Student: This site on a bacterial peptidyl-prolyl cis-trans isomerase mixes aromatic and aliphatic side chains with charged residues and a glycine-rich loop. How can a nanobody cover the greasy parts while satisfying the polar groups among them?

The target sequence is: MSTDNVDELQVIDHTQGEGDEAVSGKSIVVHYSGWLYDEVGTDNKGSKFDSSLDRNDPFSFVLGAGMVIKGWDQGFAGMKVGGKRTLIIPADMGYGAAGAGGVIPPNATLVFEVELLEVRG

The starting nanobody is: QVKLQESGGGLVQPGGSLRLSCASSVPVSRLRLMGWYRQAPGKQRELVAGIASDGRAFYADSVKGRFTISRDDAKNTVFLQMNSLTTEDTAVYYCNARLSMLRPGDKYWGQGTQVTVSS

The predicted pose of the binder on its target:
Amino acid sequence: MSTDNVDELQVIDHTQGEGDEAVSGKSIVVHYSGWLYDEVGTDNKGSKFDSSLDRNDPFSFVLGAGMVIKGWDQGFAGMKVGGKRTLIIPADMGYGAAGAGGVIPPNATLVFEVELLEVRG
Amino acid sequence: QVKLQESGGGLVQPGGSLRLSCASSVPVSRLRLMGWYRQAPGKQRELVAGIASDGRAFYADSVKGRFTISRDDAKNTVFLQMNSLTTEDTAVYYCNARLSMLRPGDKYWGQGTQVTVSS
Repeated sequence: MSTDNVDELQVIDHTQGEGDEAVSGKSIVVHYSGWLYDEVGTDNKGSKFDSSLDRNDPFSFVLGAGMVIKGWDQGFAGMKVGGKRTLIIPADMGYGAAGAGGVIPPNATLVFEVELLEVRG
Repeated sequence: QVKLQESGGGLVQPGGSLRLSCASSVPVSRLRLMGWYRQAPGKQRELVAGIASDGRAFYADSVKGRFTISRDDAKNTVFLQMNSLTTEDTAVYYCNARLSMLRPGDKYWGQGTQVTVSS
């Protein structure tokens, strides 16, 4: 029996965008912040491990191309520019059993807050 | 793209110490995460220690209190000080670095350095 209640990607829209839509195959530009999931933390947020906002450095990638963690490739689909979402990403769509250098422990669930800034060709 | 070169491995008696170094071809200040992994024969590669760009250090339970990871930005080098070594620490030790937390392809590995603790 698992004590982890997050076993699928959860997508929670906060702001619906009105601009171009993020579709697989397009390059998109985003801002994000990421935390370890904490069941008892405010908004389920534990330790922050990364943020493009903290660096004032928007992040770009080709959606659906396997260039980022799986939860991102699925979680941005259908967002429109100006939109904001929370993504709660189970480990098998994130960093899995391997984690990332101790910053992301093994089998960690992740919380991301994301904003879609631009869709490019 | 990022090249990592380990040094400092060797043969040591139980209870002894070694200091491993990992030199980076790019400034270590640009790397999101650096760390040390090890692999003993017939076992999976496992995390030993990591250090984030903000200086936070992380350790496997098996090495806490005995090993210390540190970085020297002026020398573009990350170190692993290994004290109170036991035969269970025998492995090839690999340096690892990440330019991005999000892109799996932005991970880089060194060639490895052998550490042998013989009783």

Tutor: We can compare each mutant with the reference, the best design so far, numbering each chain sequentially rather than by an antibody scheme. All structures and outcomes here are computed, and none has been tested experimentally.

Student: What does Ala52Val + Ser100Ala + Pro104Glu do to the nanobody?

Tutor: It is about as good a predicted binder, so the starting design remains the reference. In CDR3, Glu104 keeps proline's contact with target Val68, adds Ile69 and forms a backbone hydrogen bond with Met67. Positions 52 and 100 still only graze the target. The added contacts bring no net gain.

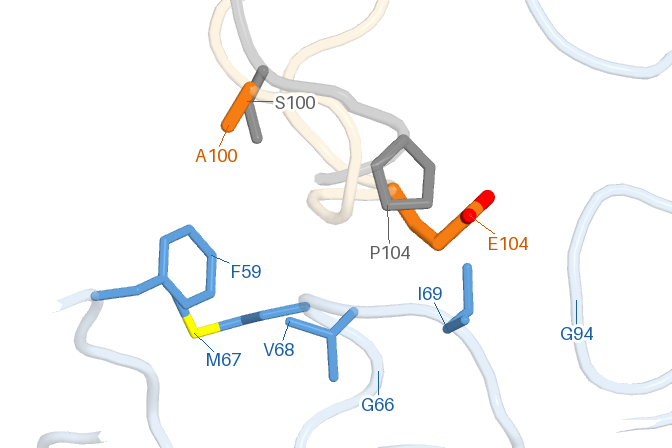
Pro104Glu and Ser100Ala near target Phe59, Met67, Val68 and Ile69, with old side chains gray, new ones orange and target residues blue. In every panel, a dashed line is a polar contact in that particular model; only those that persist from model to model count as bonds in the text.

Student: And Ser53Gly + Asp54Asn + Phe58Ala, in CDR2?

Tutor: This is a better predicted binder and becomes the reference. Asn54 hydrogen-bonds to the target's Lys48 backbone, where aspartate had no steady contact, and binder Arg56 gains a hydrogen bond to target Ser47. Ala58 still touches target Gly102 and Val103, so the ring seems dispensable, while Gly53 makes no lasting contact. The credit cannot be divided among the three.

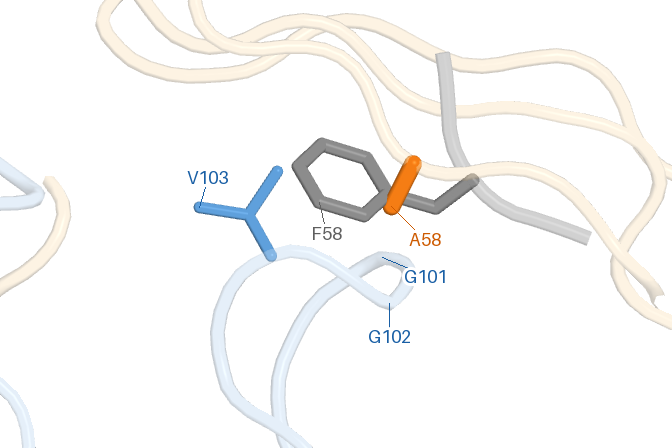
Phe58Ala beside target Gly101, Gly102 and Val103.

Student: What about Ser100His + Arg103Asn?

Tutor: That makes a poorer predicted binder. Arg103 lies against target Phe59 and hydrogen-bonds to the Ser60 backbone. Asn103 loses both and touches Met67 instead, probably because it lacks the reach. His100 now rests on target Phe59, apparently without compensating.

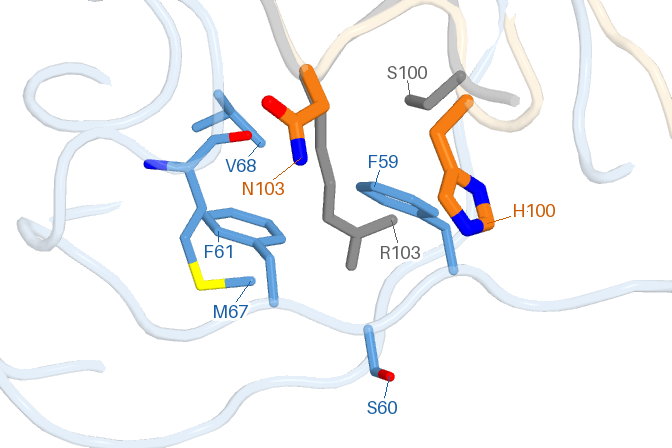
Arg103Asn and Ser100His near target Phe59, Ser60 and Met67.

Student: How does Leu102His + Pro104Ala fare?

Tutor: It is a much poorer predicted binder. Leu102 fills a hydrophobic pocket lined by target Tyr32, Phe59, Ile69, Trp72 and Phe112. Histidine adds a hydrogen bond to Tyr95 but loses the packing on Phe59 and Ile69, and burying its polar ring may be costly. Ala104 also trades contact with target Val68 for a backbone bond to Met67.

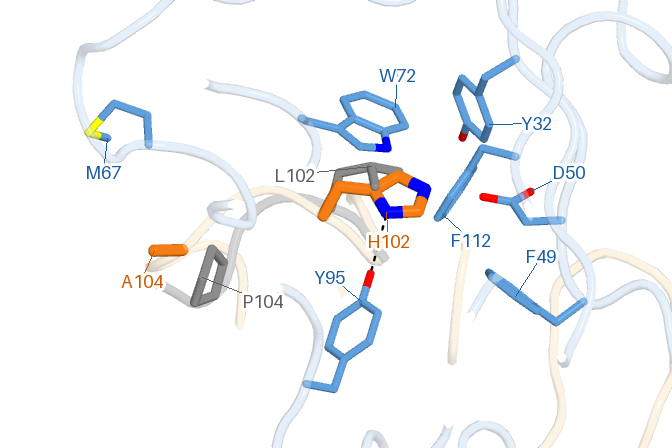
Leu102His and Pro104Ala with target Tyr32, Met67, Trp72, Tyr95 and Phe112.

Student: What happens with Arg56Met + Ala58Asp + Ser100Met?

Tutor: A far poorer predicted binder results. Met56 touches target Ser47 and Val103 but cannot keep arginine's hydrogen bond. Asp58 loses target Val103, plausibly because a carboxylate suits that nonpolar surface badly. Met100 settles against target Phe59, while binder Arg103 loses its hold on Phe59 and Ser60.

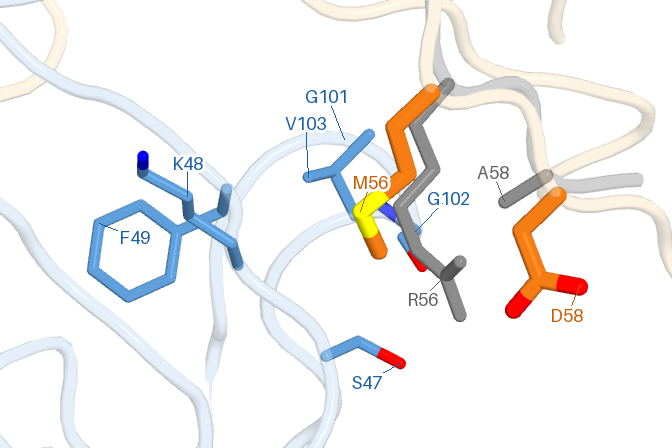
Arg56Met and Ala58Asp near target Ser47, Gly102 and Val103.

Student: And Leu33Ile + Arg103Lys?

Tutor: The pair gives a poorer predicted binder. In CDR1, Ile33 still meets target Ala100 and Val103, and Lys103 retains Phe59 and the Ser60 hydrogen bond. The contacts don't explain the decline.

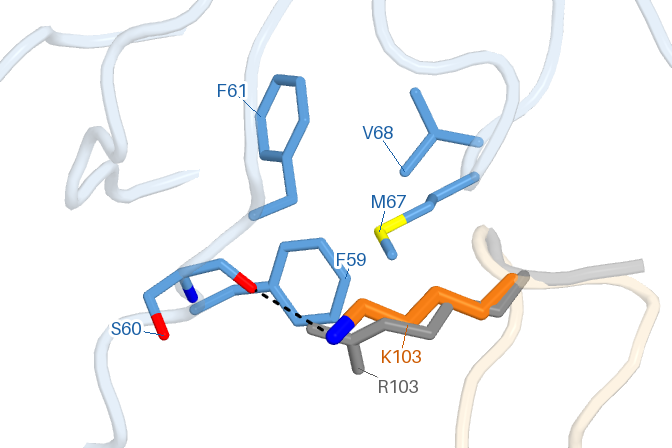
Arg103Lys beside target Phe59 and Ser60.

Student: What comes of Arg32Tyr + Asn54Met + Pro104Trp?

Tutor: This one is a much poorer predicted binder. Tyr32 replaces a like-charge encounter with target Arg55 by a hydrogen bond, and Trp104 spreads beyond Val68 onto Met67, Ile69 and Tyr95. Met54 touches target Phe49 and Asp50 but forfeits the Lys48 hydrogen bond. That loss may matter, though the cause is unclear. More contact need not mean a better fit.

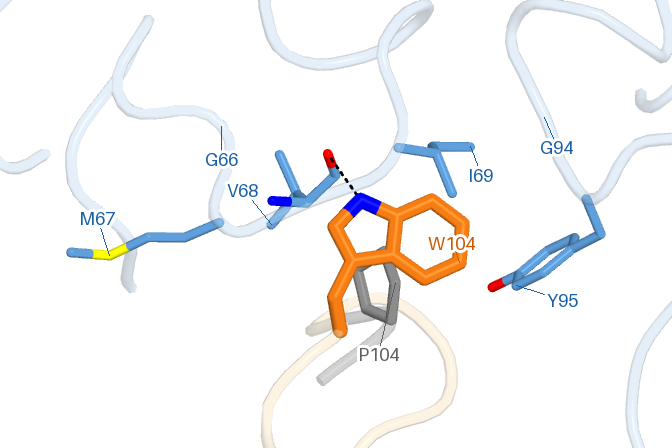
Pro104Trp against target Met67, Val68, Ile69 and Tyr95.

Student: How about Gly50Tyr + Arg56Asn + Leu102Pro?

Tutor: It is a far poorer predicted binder, with no reliable placement on the target, so I can only reason from the old contacts. Proline lacks the backbone NH that could support Leu102's bond with target Ile69. Tyrosine adds bulk where Gly50 skims target Gly101 and Val103, and Asn56 may be too short to reach Ser47.

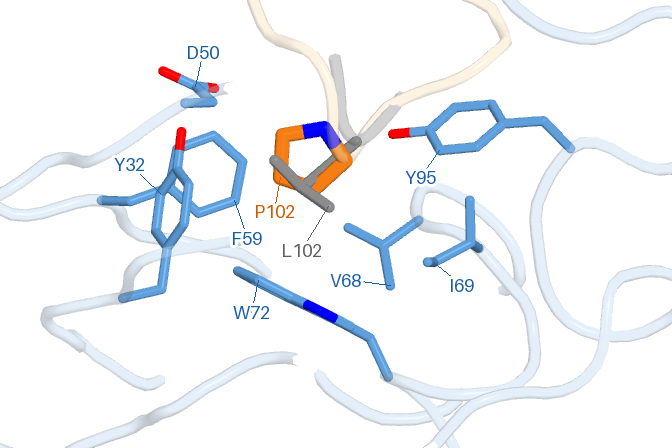
Leu102Pro with target Tyr32, Phe59, Ile69 and Trp72.

Student: And Arg32Gln + Gly50Lys?

Tutor: Here we have a far poorer predicted binder whose position is uncertain. Glutamine should relieve repulsion from target Arg55, which makes me suspect Lys50, a long, charged side chain where glycine lies close to the target loop. Neither substitution is seen alone, however.

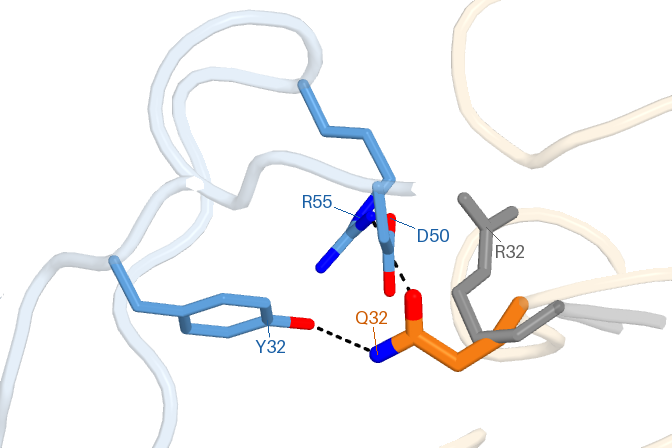
Arg32Gln near target Tyr32, Asp50 and Arg55.

Student: What does Ile51Lys + Asn54Gln + Arg98Ile give?

Tutor: It gives a much poorer predicted binder. Gln54 loses the target Lys48 hydrogen bond, perhaps because its amide sits one carbon farther out. Ile98 only brushes target Ala100, which arginine rests against, and Lys51 loses a faint touch on Val103. Binder Arg56 also releases target Ser47, suggesting that CDR2 loosens.

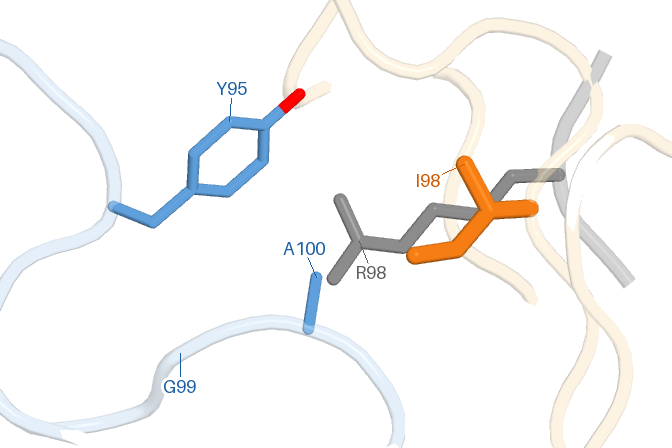
Arg98Ile near target Tyr95, Gly99 and Ala100.

Student: What about Gly50Asn + Leu102Ala?

Tutor: The mutant is a far poorer predicted binder, and no dependable arrangement emerges. Alanine would leave much of leucine's pocket empty, while Asn50 could crowd the target's glycine-rich loop. Either might be responsible.

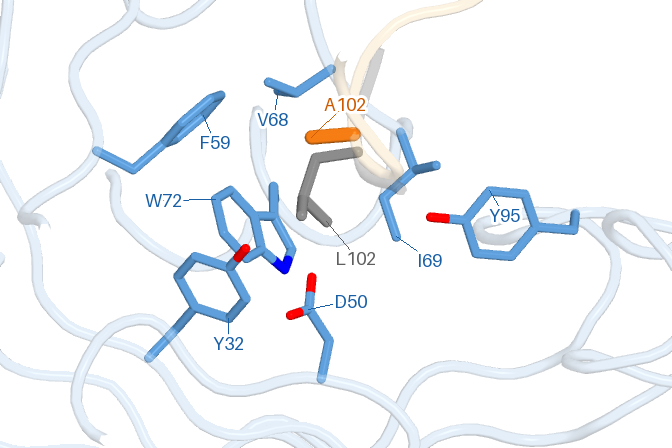
Leu102Ala with target Tyr32, Phe59, Ile69 and Trp72.

Student: And Met34Ser + Met101Leu?

Tutor: These make a better predicted binder, which takes over as the reference. Leu101 keeps methionine's contact with target Asp50 and its backbone hydrogen bond to Tyr95, but exchanges Ile104 for Phe49. A compact hydrophobic side chain may sit well against that ring. Position 34 has no steady target contact either way, although an indirect contribution remains possible.

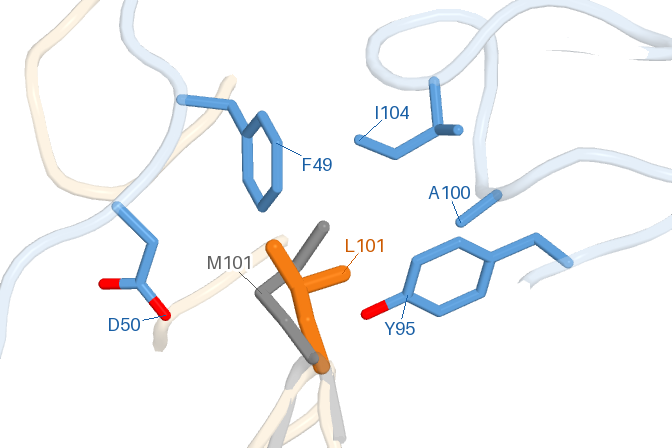
Met101Leu among target Phe49, Asp50, Tyr95 and Ile104.

Student: How does Ala52Leu + Lys107Gln compare?

Tutor: It is a better predicted binder, so both substitutions join the reference. Alanine touches only target Val103, whereas Leu52 bridges Val103 and Phe49, although binder Arg56 eases away from target Ser47. Position 107 makes no stable contact before or after. Leucine's reach is the likelier explanation, and it fits the earlier, shorter valine only grazing Val103.

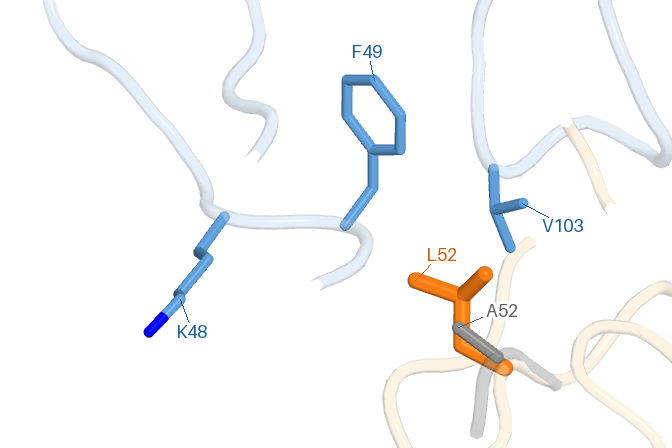
Ala52Leu beside target Lys48, Phe49 and Val103.

Student: What follows from Gly50Tyr + Leu101Ile?

Tutor: The result is a far poorer predicted binder. Tyr50 presses on target Gly102 and Val103, and Ile101 gives up Phe49 while leaning on Tyr95. Nearby, binder Leu33, Leu47 and Leu52 lose target Ala100, Gly101 and Phe49 respectively. The added ring may push these surfaces out of register, though isoleucine's different branching could contribute.

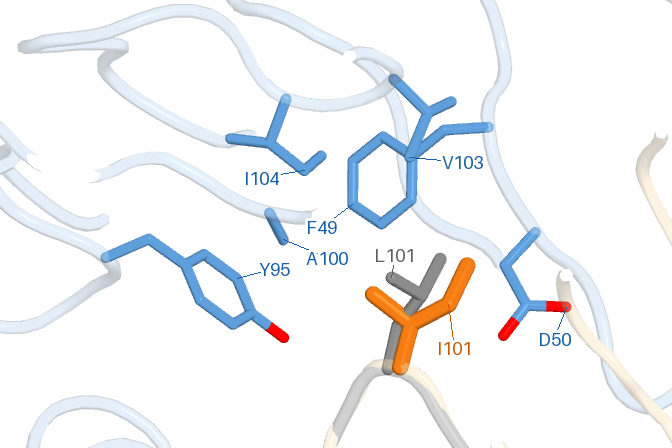
Leu101Ile near target Phe49, Asp50 and Tyr95.

Student: And Leu102Phe + Pro104Gln?

Tutor: That is a much poorer predicted binder. Phe102 gains target Phe49 but, like histidine, loses the packing on Phe59 and Ile69, suggesting that the pocket selects for shape as well as hydrophobicity. Gln104 adds hydrogen bonds to the target's Met67 and Val68 backbone, and binder Arg32 forms a salt bridge with target Asp50, without rescuing the design.

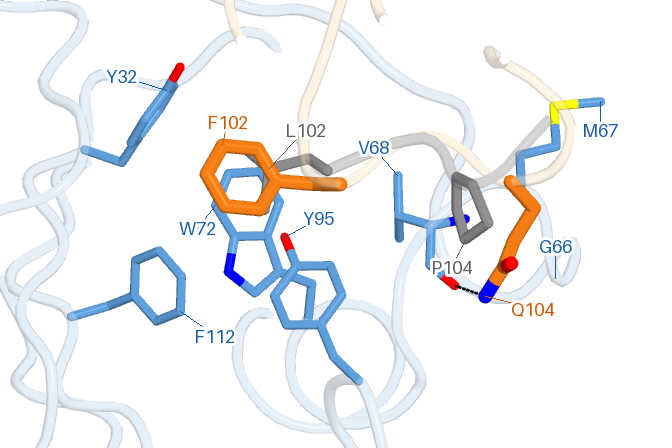
Leu102Phe and Pro104Gln with target Tyr32, Met67, Val68, Trp72 and Phe112.

Student: What about Arg98Pro + Leu101Asn + Leu102Tyr?

Tutor: With these it is a far poorer predicted binder, lacking any trustworthy docked structure. Pro98 could distort CDR3 where it meets target Ala100, Asn101 removes a hydrophobic partner for Phe49, and Tyr102 brings a bulky ring and a hydroxyl to the pocket. All three explanations remain conjecture.

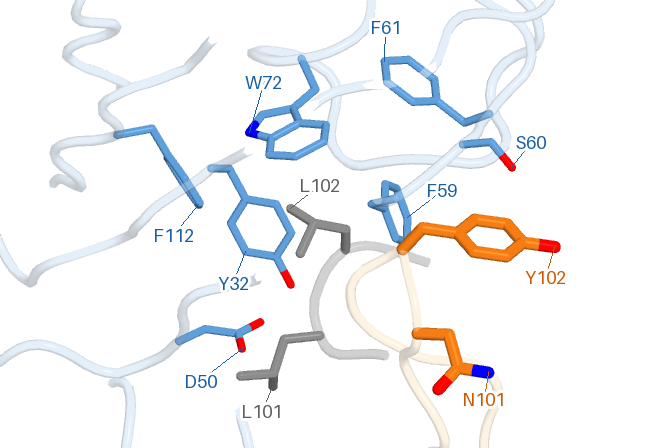
Leu102Tyr and Leu101Asn, overlaid on the reference's pose, near target Tyr32, Asp50, Phe59 and Trp72.

Student: And Arg56Phe + Arg98Lys + Ser100Gly?

Tutor: This is a much poorer predicted binder. Phe56 rests on target Val103, replacing arginine's light contacts with Ser47, Lys48 and Val103. Lys98 loses target Ala100, hinting that positive charge alone is not enough there. Gly100 gives up a slight touch on target Phe59 and may make CDR3 floppier.

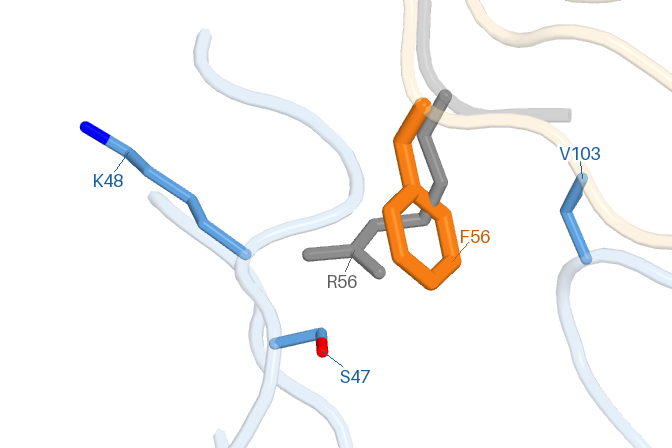
Arg56Phe near target Ser47, Lys48 and Val103.

Student: Which design comes out best overall?

Tutor: The one carrying Met34Ser + Ala52Leu + Ser53Gly + Asp54Asn + Phe58Ala + Met101Leu + Lys107Gln. It is a far better predicted binder than the starting nanobody, with a confidently modelled interface.

Its sequence is: QVKLQESGGGLVQPGGSLRLSCASSVPVSRLRLSGWYRQAPGKQRELVAGILGNGRAAYADSVKGRFTISRDDAKNTVFLQMNSLTTEDTAVYYCNARLSLLRPGDQYWGQGTQVTVSS

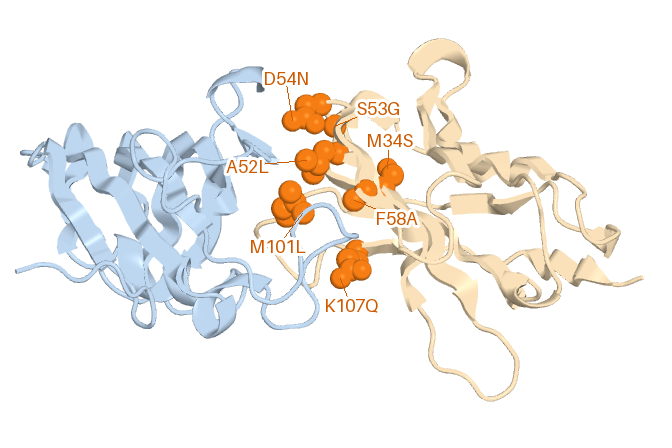
The whole final complex, with the target pale blue, the binder pale orange and side chains that differ from the start as orange spheres.

Student: So what does this target want from a binder?

Tutor: The predictions favor an aliphatic anchor, Leu102, in the target's pocket of Tyr32, Phe59, Ile69, Trp72 and Phe112, with a backbone hydrogen bond to Ile69. Beside it, binder Leu101 and Leu52 share target Phe49, while Leu33, Leu47 and Ala58 cover the loop from Ala100 to Val103 and Pro104 meets Val68.

Around that core, they favor polar side chains of the appropriate reach: binder Asn54 for the target's Lys48 backbone, Arg103 for Phe59 and the Ser60 backbone, and Arg98 against Ala100. Keeping binder Arg56 is also favored, although its final contacts are light.

They disfavor rings or smaller residues at binder position 102, anything tried in place of Gly50, and replacing those arginines even with lysine where that is tried. Extra contacts at positions 100 and 104 bring no evident benefit. Because the substitutions always come in groups, these preferences are inferences, firmest where several different replacements agree.